The binder covers a largely nonpolar patch of the epsilon subunit of F0F1 ATP synthase from Candidatus Dependentiae. Strands bearing isoleucines, leucines and a glutamate form the floor, and loops with prolines and a tyrosine form the rim. The binder is an antibody Fv. Every structure and binding effect described here is a computed prediction, and none is a measurement.

Target sequence: MKFTLISPTGSQVLEINWLEVETATGNFVIQPGHAPLIAPLAPNKEIQLSLEDGSTTIMTLAGGILEVNRDDITLLAYS

Starting Fv: VH: QVQLQESGPGLVKPSETLSLTCTVSGGSFSFIIWSWIRQPPGKGLEWIGYILGRDRTFYNPSLKSRVTISVDTSKKQFSLKLSSVTAADTAVYYCAREDFLGLTLLIDIWGQGTMVTVSS VL: QSALTQPASVSGSPGQSITISCTGTSSDVGYILLVSWYQQHPGKAPKFMIYDDNKRPSGVSNRFSGSKSGNTASLTISGLQAEDEADYYCSSIAFRFRQAFGGGTKLTVL

Here is the predicted structure of the unmutated complex.
């Protein structure tokens, strides 16, 4: 899956196997082919990303809005 | 305190390009999203688009082929261009600021609005 | 199309409470999580009144309250006053990070 982080200062693109995120409506594990989803992040929560090599990385964000469209994931972050 | 002021021609001919500028005063350019919203006479609000930072634009799909939003940080201005206008583009045009006051984006500061009429 | 449906108009008498609804379409029902409300008096720019479904910014009267149940957000105005006569819009973020507005509700104070 293609993960794109968009922030006021720039953007990052990562290839990932899955994403775990807490949103305002609940905790989600996003895998390839996930149904469309748009949700604000829960405040001050970690985001877990599984990289292509199977390693896990953690991203800490103050907040943002997550958009999932099957294999494309976009996060609009404010910090 | 941040203030927004729209400027530009109030009358535009059909098929031409509507061009507006918003001047931002009294604030900083920290994490800021600059937006354009319009309202046809007697109708509801229609979001046109916004720009995040210098170059990340998000547009209303119904207008995307005709709209360009840009920013000039040195002048503290951002602009709207809407090409190939018709009478349906006659509206009050608002510039605005969007921000994450809570968990999602909201429009926290509005300009006064400027009427643009499309007529021959 | 608008992703958010509002009644075209509501009315009430001074001192009453009224509620304005904002309902997502079936395709947006699971994604309308945080709704904002804007008040617009004739000839004026809109003013935000409620954010994150139920939070009031500083300077907005506590007569204004927001709530959400399922896919319907509600703006409630208690102790209705003549100056509350205005148009009211709900808004939320939709796909492609679009600001989606409801069609607006005209409130008349009789």

H: and L: mark heavy- and light-chain residues, and target residues have no prefix. Numbering is sequential along each chain, not by an antibody scheme. Each design is made from, and compared with, the best so far: the incumbent.

## Design 1: two phenylalanines

H:F58 rests on I6, and L:F97 spans I65, E67, T74 and L76. What does H:F58S + L:F97L do?

It makes a poorer predicted binder. H:S58 has no lasting contact, and L:L97 keeps only I65 and L76. The smaller side chains probably leave the strands less covered, though either swap could be responsible.

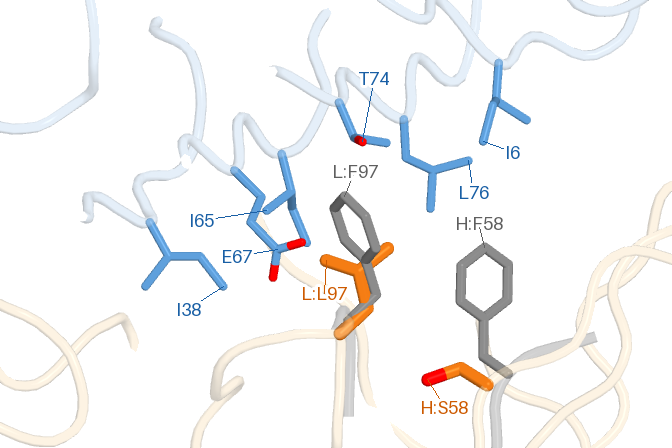
L:F97L and H:F58S near I6, I65, E67, T74 and L76, with old side chains gray, new ones orange and target residues blue. These views use one predicted model apiece and draw its polar contacts as dashes; some don't hold up in repeat predictions, and the text doesn't count them.

## Design 2: along the rim

H:F31 touches P8, H:F100 covers G64, I65 and Y78, and H:L103 meets P43. How does H:F31R + H:F100V + H:L103Y fare?

Predicted binding is about level, so the incumbent stays. H:R31 only grazes Y78 and H:V100 keeps Y78 alone, while H:Y103 spreads over A24 and P40 through P43. The tyrosine's wider reach may offset the losses.

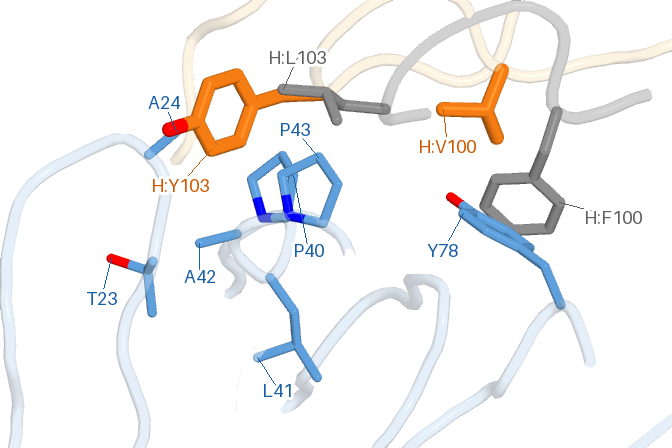
H:L103Y and H:F100V with A24, P40, P43 and Y78.

## Design 3: moving an arginine

L:G30 in CDR-L1 has no lasting contact. L:R96 in CDR-L3 holds E67 by a salt bridge and a backbone hydrogen bond. Where does L:G30R + L:R96G lead?

This is a better predicted binder, and both swaps carry forward. L:G96 keeps the backbone bond without the salt bridge, and L:R30 makes no stable contact here. The contacts do not explain the gain, but the charge pair appears dispensable.

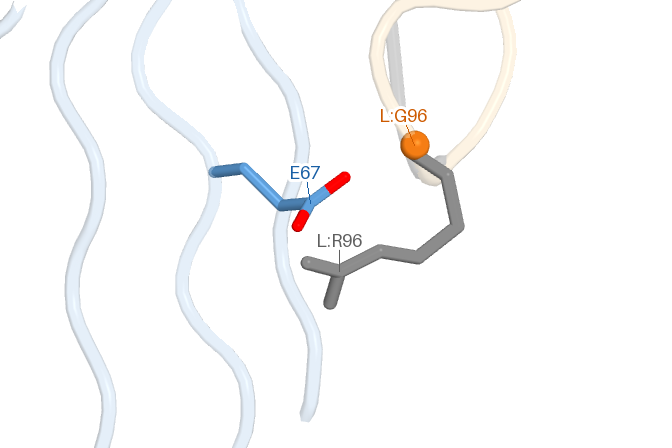
L:R96G beside E67.

## Design 4: charged side chains

H:F31 now lies against P8 and T9, and H:L103 against P43. H:R56 touches I6 and G10 and hydrogen-bonds to S11 and the backbone of S7 and G10. What comes of H:F31D + H:R56K + H:L103E?

The design is much the same as a predicted binder and is not kept. H:D31 retains P8, H:E103 retains P43, and H:K56 touches only I6. The arginine's hydrogen bonds may be worth little, since water competes for exposed polar groups.

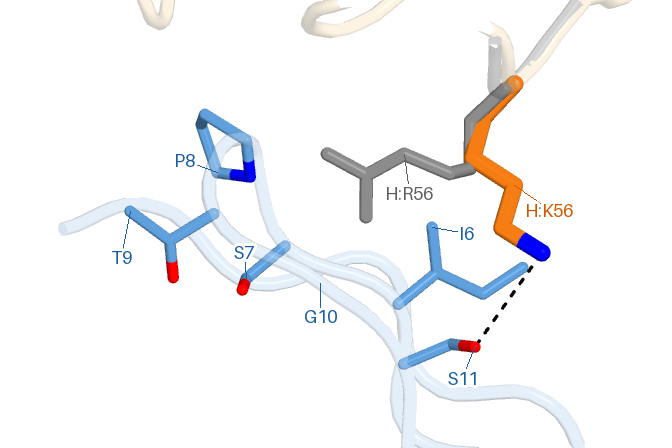
H:R56K beside I6, S7, G10 and S11.

## Design 5: a proline and an isomer

H:D108, at the base of CDR-H3, is clear of the target, and L:I93 touches I65. What is the effect of H:D108P + L:I93L?

The result is a poorer predicted binder. L:L93 still meets I65 and H:P108 remains clear, but H:L105 loses I65 and H:R56 loses G10. Proline could distort the loop from its base, or leucine's different branching could disturb the fit around I65.

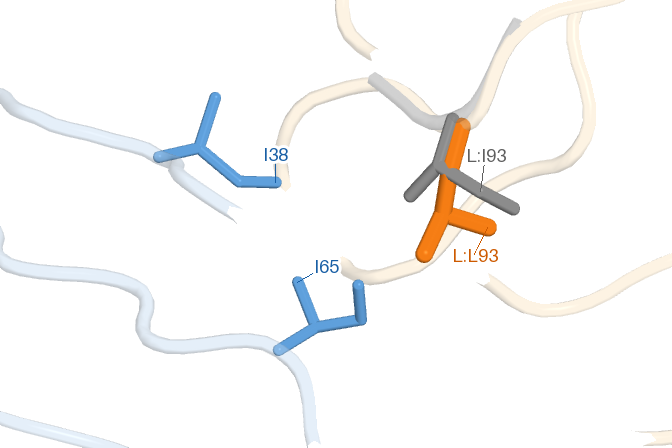
L:I93L with I38 and I65.

## Design 6: within CDR-H3

H:F100 sits over G64, I65 and Y78, and H:L103 over P43. How does H:F100M + H:L103D compare?

It is a poorer predicted binder, although both new residues keep their partners. Flexible methionine may fit less snugly than a flat ring. Aspartate may also hold its charge too near the nonpolar surface, where the longer glutamate was tolerated.

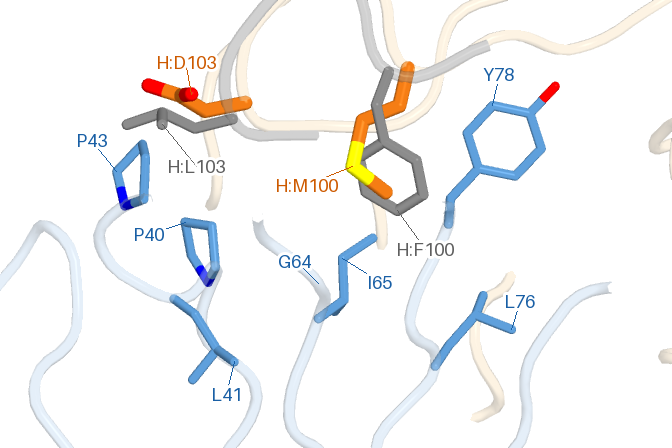
H:F100M and H:L103D with P43, G64, I65 and Y78.

## Design 7: two leucines

H:L105 contacts I65, and L:L33 contacts I38 and P40. What follows from H:L105I + L:L33G?

Predicted binding hardly moves, and the incumbent remains. H:I105 still reaches I65, whereas L:G33 drops out of the interface. This suggests that either aliphatic shape serves at H:105 and that the L:33 side chain adds little.

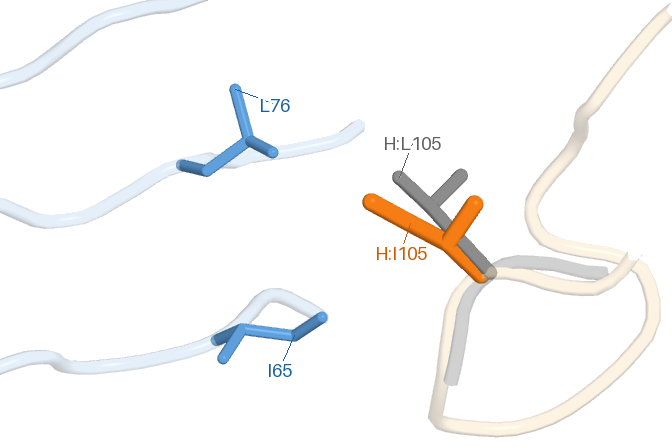
H:L105I with I65 and L76.

## Design 8: histidine and phenylalanine

H:R56 makes its hydrogen bonds around S7, G10 and S11, and L:L34 touches P40. What happens with H:R56H + L:L34F?

It is a comparable predicted binder and is set aside. H:H56 keeps only I6, while L:F34 adds A24 and T25. A gain might cancel a loss, but the arginine's bonds again look expendable.

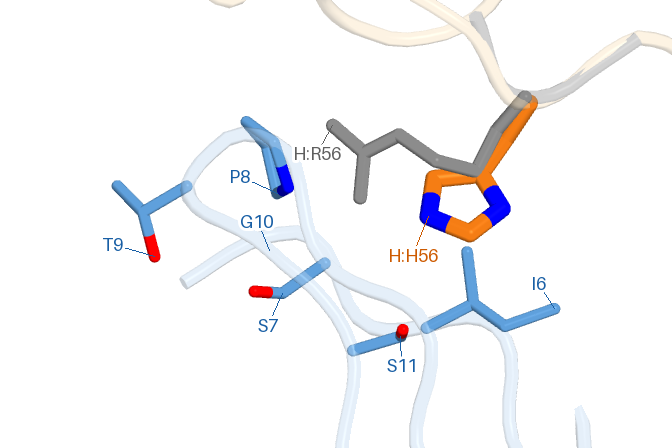
H:R56H with I6, S7, G10 and S11.

## Design 9: heavy-chain rings

H:F58 lies on I6, and H:F100 on G64, I65 and Y78. What does H:F58L + H:F100D bring?

This is a much poorer predicted binder, with no reliable placement on the target. Contacts cannot be read, but a likely cause is the cost of stripping water from a carboxylate beside I65. The lost ring at H:58 may contribute.

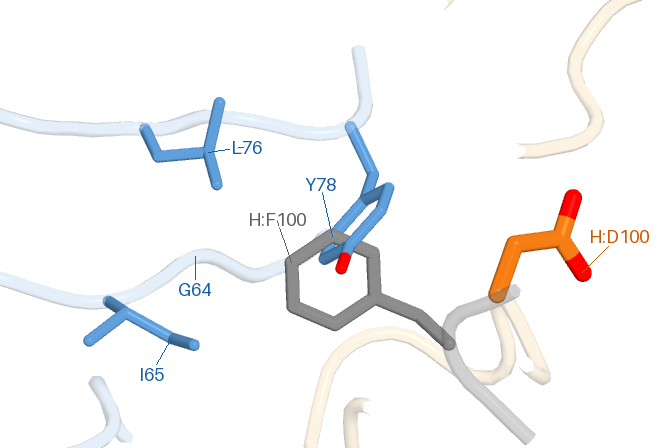
H:F100D with G64, I65, L76 and Y78.

## Design 10: isoleucine and arginine

H:L52 in CDR-H2 touches P8, and H:T104 in CDR-H3 just brushes I65. How does the complex respond to H:L52I + H:T104R?

A far poorer predicted binder emerges, and the Fv shifts on the target. H:I52 adds L76, H:R104 finds no lasting partner, and H:F58 leaves I6. A long, charged side chain may not fit near I65, though that swap is not isolated.

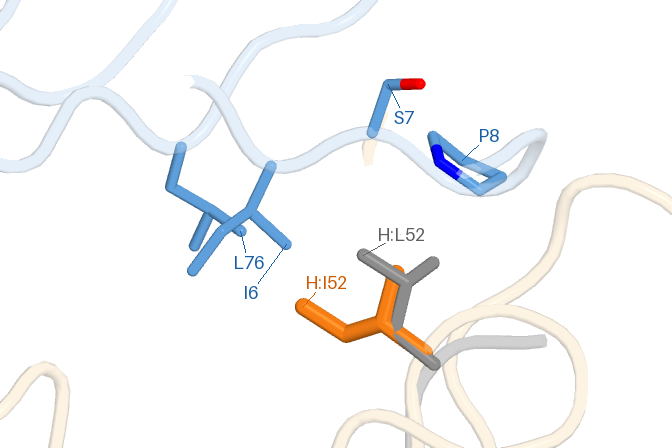
H:L52I with I6, S7, P8 and L76.

## Design 11: across three loops

H:L52 meets P8, H:F100 covers G64, I65 and Y78, and L:L33 meets I38 and P40. What about H:L52R + H:F100N + L:L33W?

It is a much poorer predicted binder, for which no dependable complex is modelled. Two nonpolar contacts receive polar side chains and a third receives a bulky ring, so poor chemical matching and crowding are both plausible.

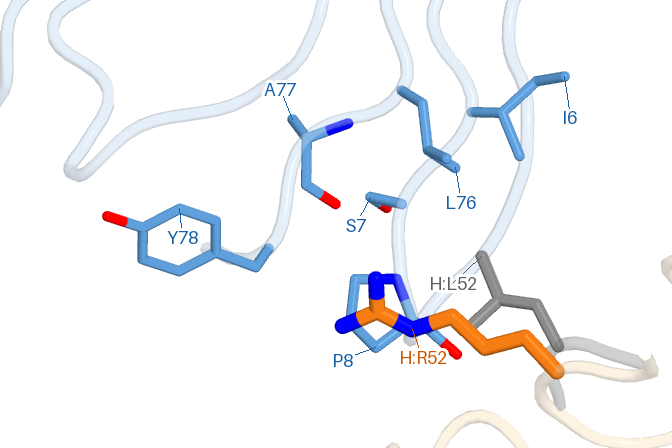
H:L52R, laid onto the incumbent's pose, near P8, L76 and Y78.

## Design 12: CDR-H2 and CDR-L3

H:G53 has no regular contact, L:I93 touches I65, and L:F95 covers P36, L37, I38 and E67. What does H:G53V + L:I93E + L:F95L yield?

The design is a far poorer predicted binder, and its pose moves. H:V53 skims P8, L:L95 only skims I38 and E67, and L:E93 sits against I65. Lost ring coverage and a charge on a nonpolar strand probably hurt, and replacing glycine may strain CDR-H2.

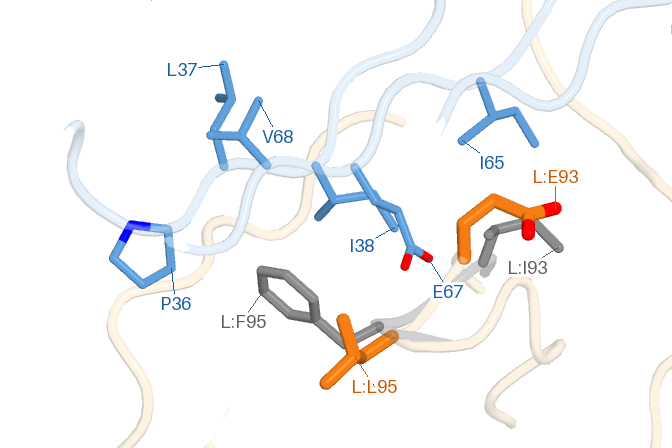
L:F95L and L:I93E with P36, L37, I38, I65 and E67.

## Design 13: lysine, isoleucine and methionine

H:R56 holds the stretch from I6 to S11, H:L101 has no lasting contact, and L:A94 grazes I38. Where does H:R56K + H:L101I + L:A94M land?

It is a better predicted binder and becomes the incumbent, with all three swaps. H:K56 touches only I6, H:I101 stays off the target, L:M94 still grazes I38, and H:F58 moves from I6 to L76. These contacts offer no clear explanation. The same lysine appeared in design 4 without a gain, so it cannot simply take the credit.

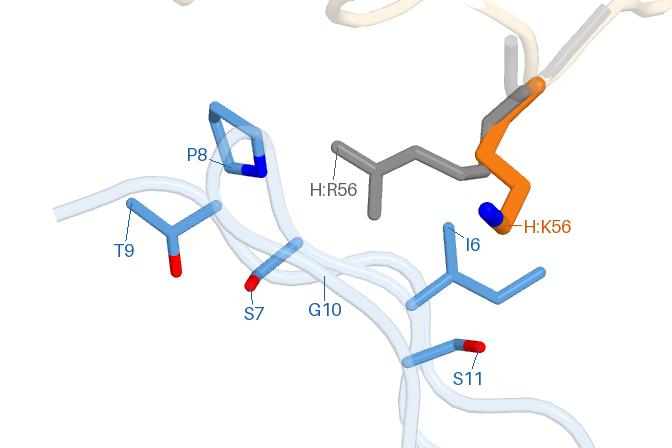
H:R56K near I6, S7, G10 and S11.

## Design 14: two hydroxyls

H:F100 covers G64, I65 and Y78, and L:F97 covers I65, E67, T74 and L76. What changes with H:F100Y + L:F97Y?

This makes a poorer predicted binder. Yet H:Y100, while losing G64, hydrogen-bonds to the backbone of L76, and L:Y97 bonds to the backbone of I65, T74 and L76. The new bonds may not repay the cost of taking hydroxyls out of water.

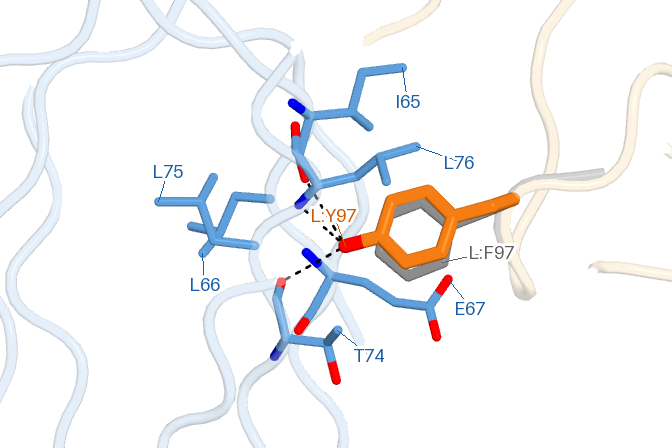
L:F97Y with I65, E67, T74 and L76.

## Design 15: valines and a proline

H:L52 now touches S7 and P8, H:E98 has no stable contact, and L:L34 touches P40. How does H:L52V + H:E98V + L:L34P perform?

As a predicted binder it roughly ties with the incumbent, which stays. H:V52 adds I6 and L76, L:P34 keeps P40, and H:V98 remains clear, while H:F58 loses L76. Contacts seem to be redistributed with little net effect. Valine's acceptance at H:52 also casts suspicion on H:T104R in design 10.

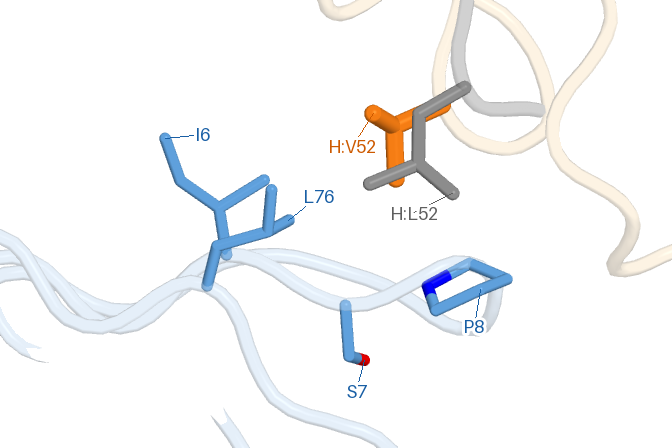
H:L52V with I6, S7, P8 and L76.

## Design 16: both CDR3 loops

H:F100 lies across G64, I65 and Y78, H:L103 meets P43, and the backbone of L:G96 bonds to E67. What results from H:F100I + H:L103G + L:G96N?

It is a much poorer predicted binder. L:N96 keeps the bond, but H:I100 retains only Y78, and H:G103 gives up P43, merely brushing P40 and I65. CDR-L1 also loses contacts with F28 and I38. Design 2 had a similar retreat at H:100, but its tyrosine at H:103 may have compensated as glycine cannot.

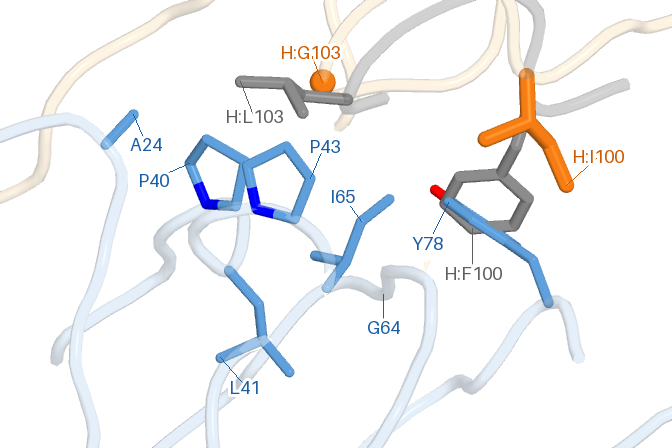
H:F100I and H:L103G with P40, P43, G64, I65 and Y78.

## Design 17: moving an aspartate

H:F31 touches P8 and T9, H:D99 lightly meets Y78, and L:G96 bonds to E67. What is the outcome of H:F31I + H:D99I + L:G96D?

The design is a far poorer predicted binder and has no trustworthy pose. Aspartate at L:96 could repel E67, and H:D99 may have been supporting CDR-H3. H:31 is a weaker suspect, having already accepted arginine and aspartate.

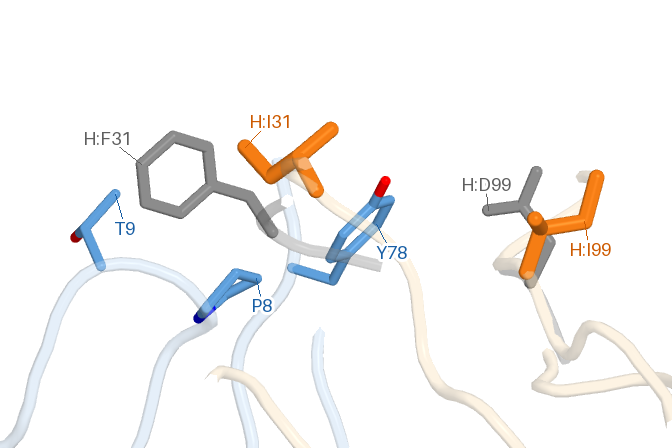
H:F31I and H:D99I, laid onto the incumbent's pose, near P8, T9 and Y78.

## Design 18: along CDR-H2

H:L52 contacts S7 and P8, H:K56 contacts I6, and H:F58 contacts L76. How does H:L52F + H:K56L + H:F58Y turn out?

It is a much poorer predicted binder. H:F52 extends to I6 and L76 and H:L56 keeps I6, but H:Y58 only skirts I6 and T74. Across the interface, L:R30 loses P36 and L37. The ring at H:52 may crowd its neighbour and tilt the Fv.

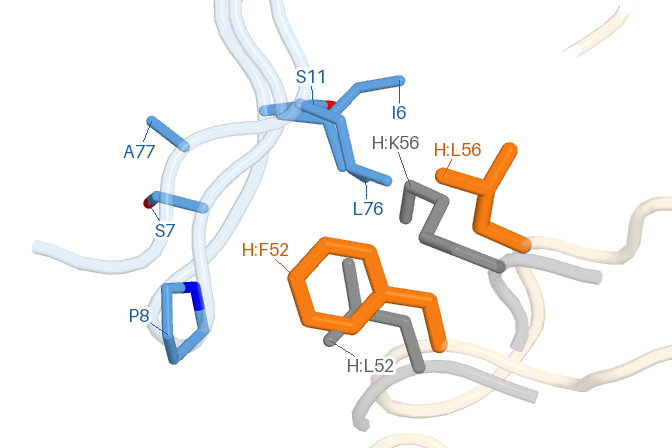
H:L52F and H:K56L with I6, S7, P8 and L76.

## What the target wants

The best design is design 13, a far better predicted binder than the start, with a confidently modelled interface. It carries L:G30R + L:R96G + H:R56K + H:L101I + L:A94M.

Its sequence: VH: QVQLQESGPGLVKPSETLSLTCTVSGGSFSFIIWSWIRQPPGKGLEWIGYILGRDKTFYNPSLKSRVTISVDTSKKQFSLKLSSVTAADTAVYYCAREDFIGLTLLIDIWGQGTMVTVSS VL: QSALTQPASVSGSPGQSITISCTGTSSDVRYILLVSWYQQHPGKAPKFMIYDDNKRPSGVSNRFSGSKSGNTASLTISGLQAEDEADYYCSSIMFGFRQAFGGGTKLTVL

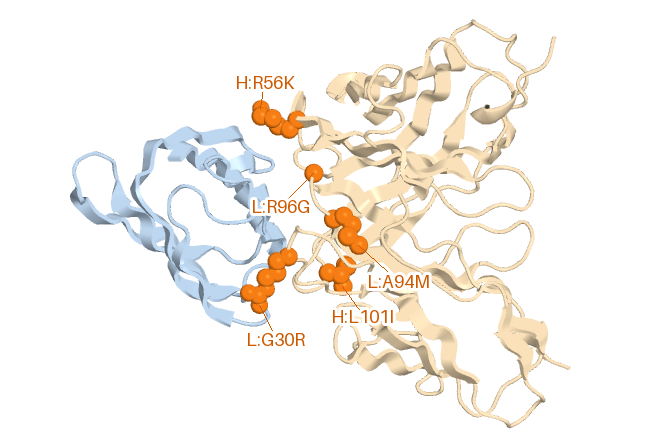
The final complex, with the target pale blue, the binder pale orange and side chains that differ from the start as orange spheres.

Swaps always came in groups, so preferences at single positions are inferences. The predictions favor nonpolar cover around I65 and L76: phenylalanine at H:100, L:97 and H:58, isoleucine at L:93, and leucine or isoleucine at H:105. They also favor keeping L:F95, which lies against E67 and N69, and a modest aliphatic residue at H:52 over P8.

Backbone hydrogen bonds complete the modelled interface. L:G96 bonds to E67 with no need for a salt bridge. In the final model, L:R30 pairs with the backbone of P36 and I38 and L:I32 with that of I38, while both side chains cover F28 and L37.

The rim is more permissive. H:31, H:56 and L:34 accept varied side chains, and H:103 accepts leucine, tyrosine or glutamate against P43. The predictions argue against charges near I65, an acid at L:96 facing E67, added bulk at H:52, and turning the central phenylalanines into tyrosines for extra hydrogen bonds.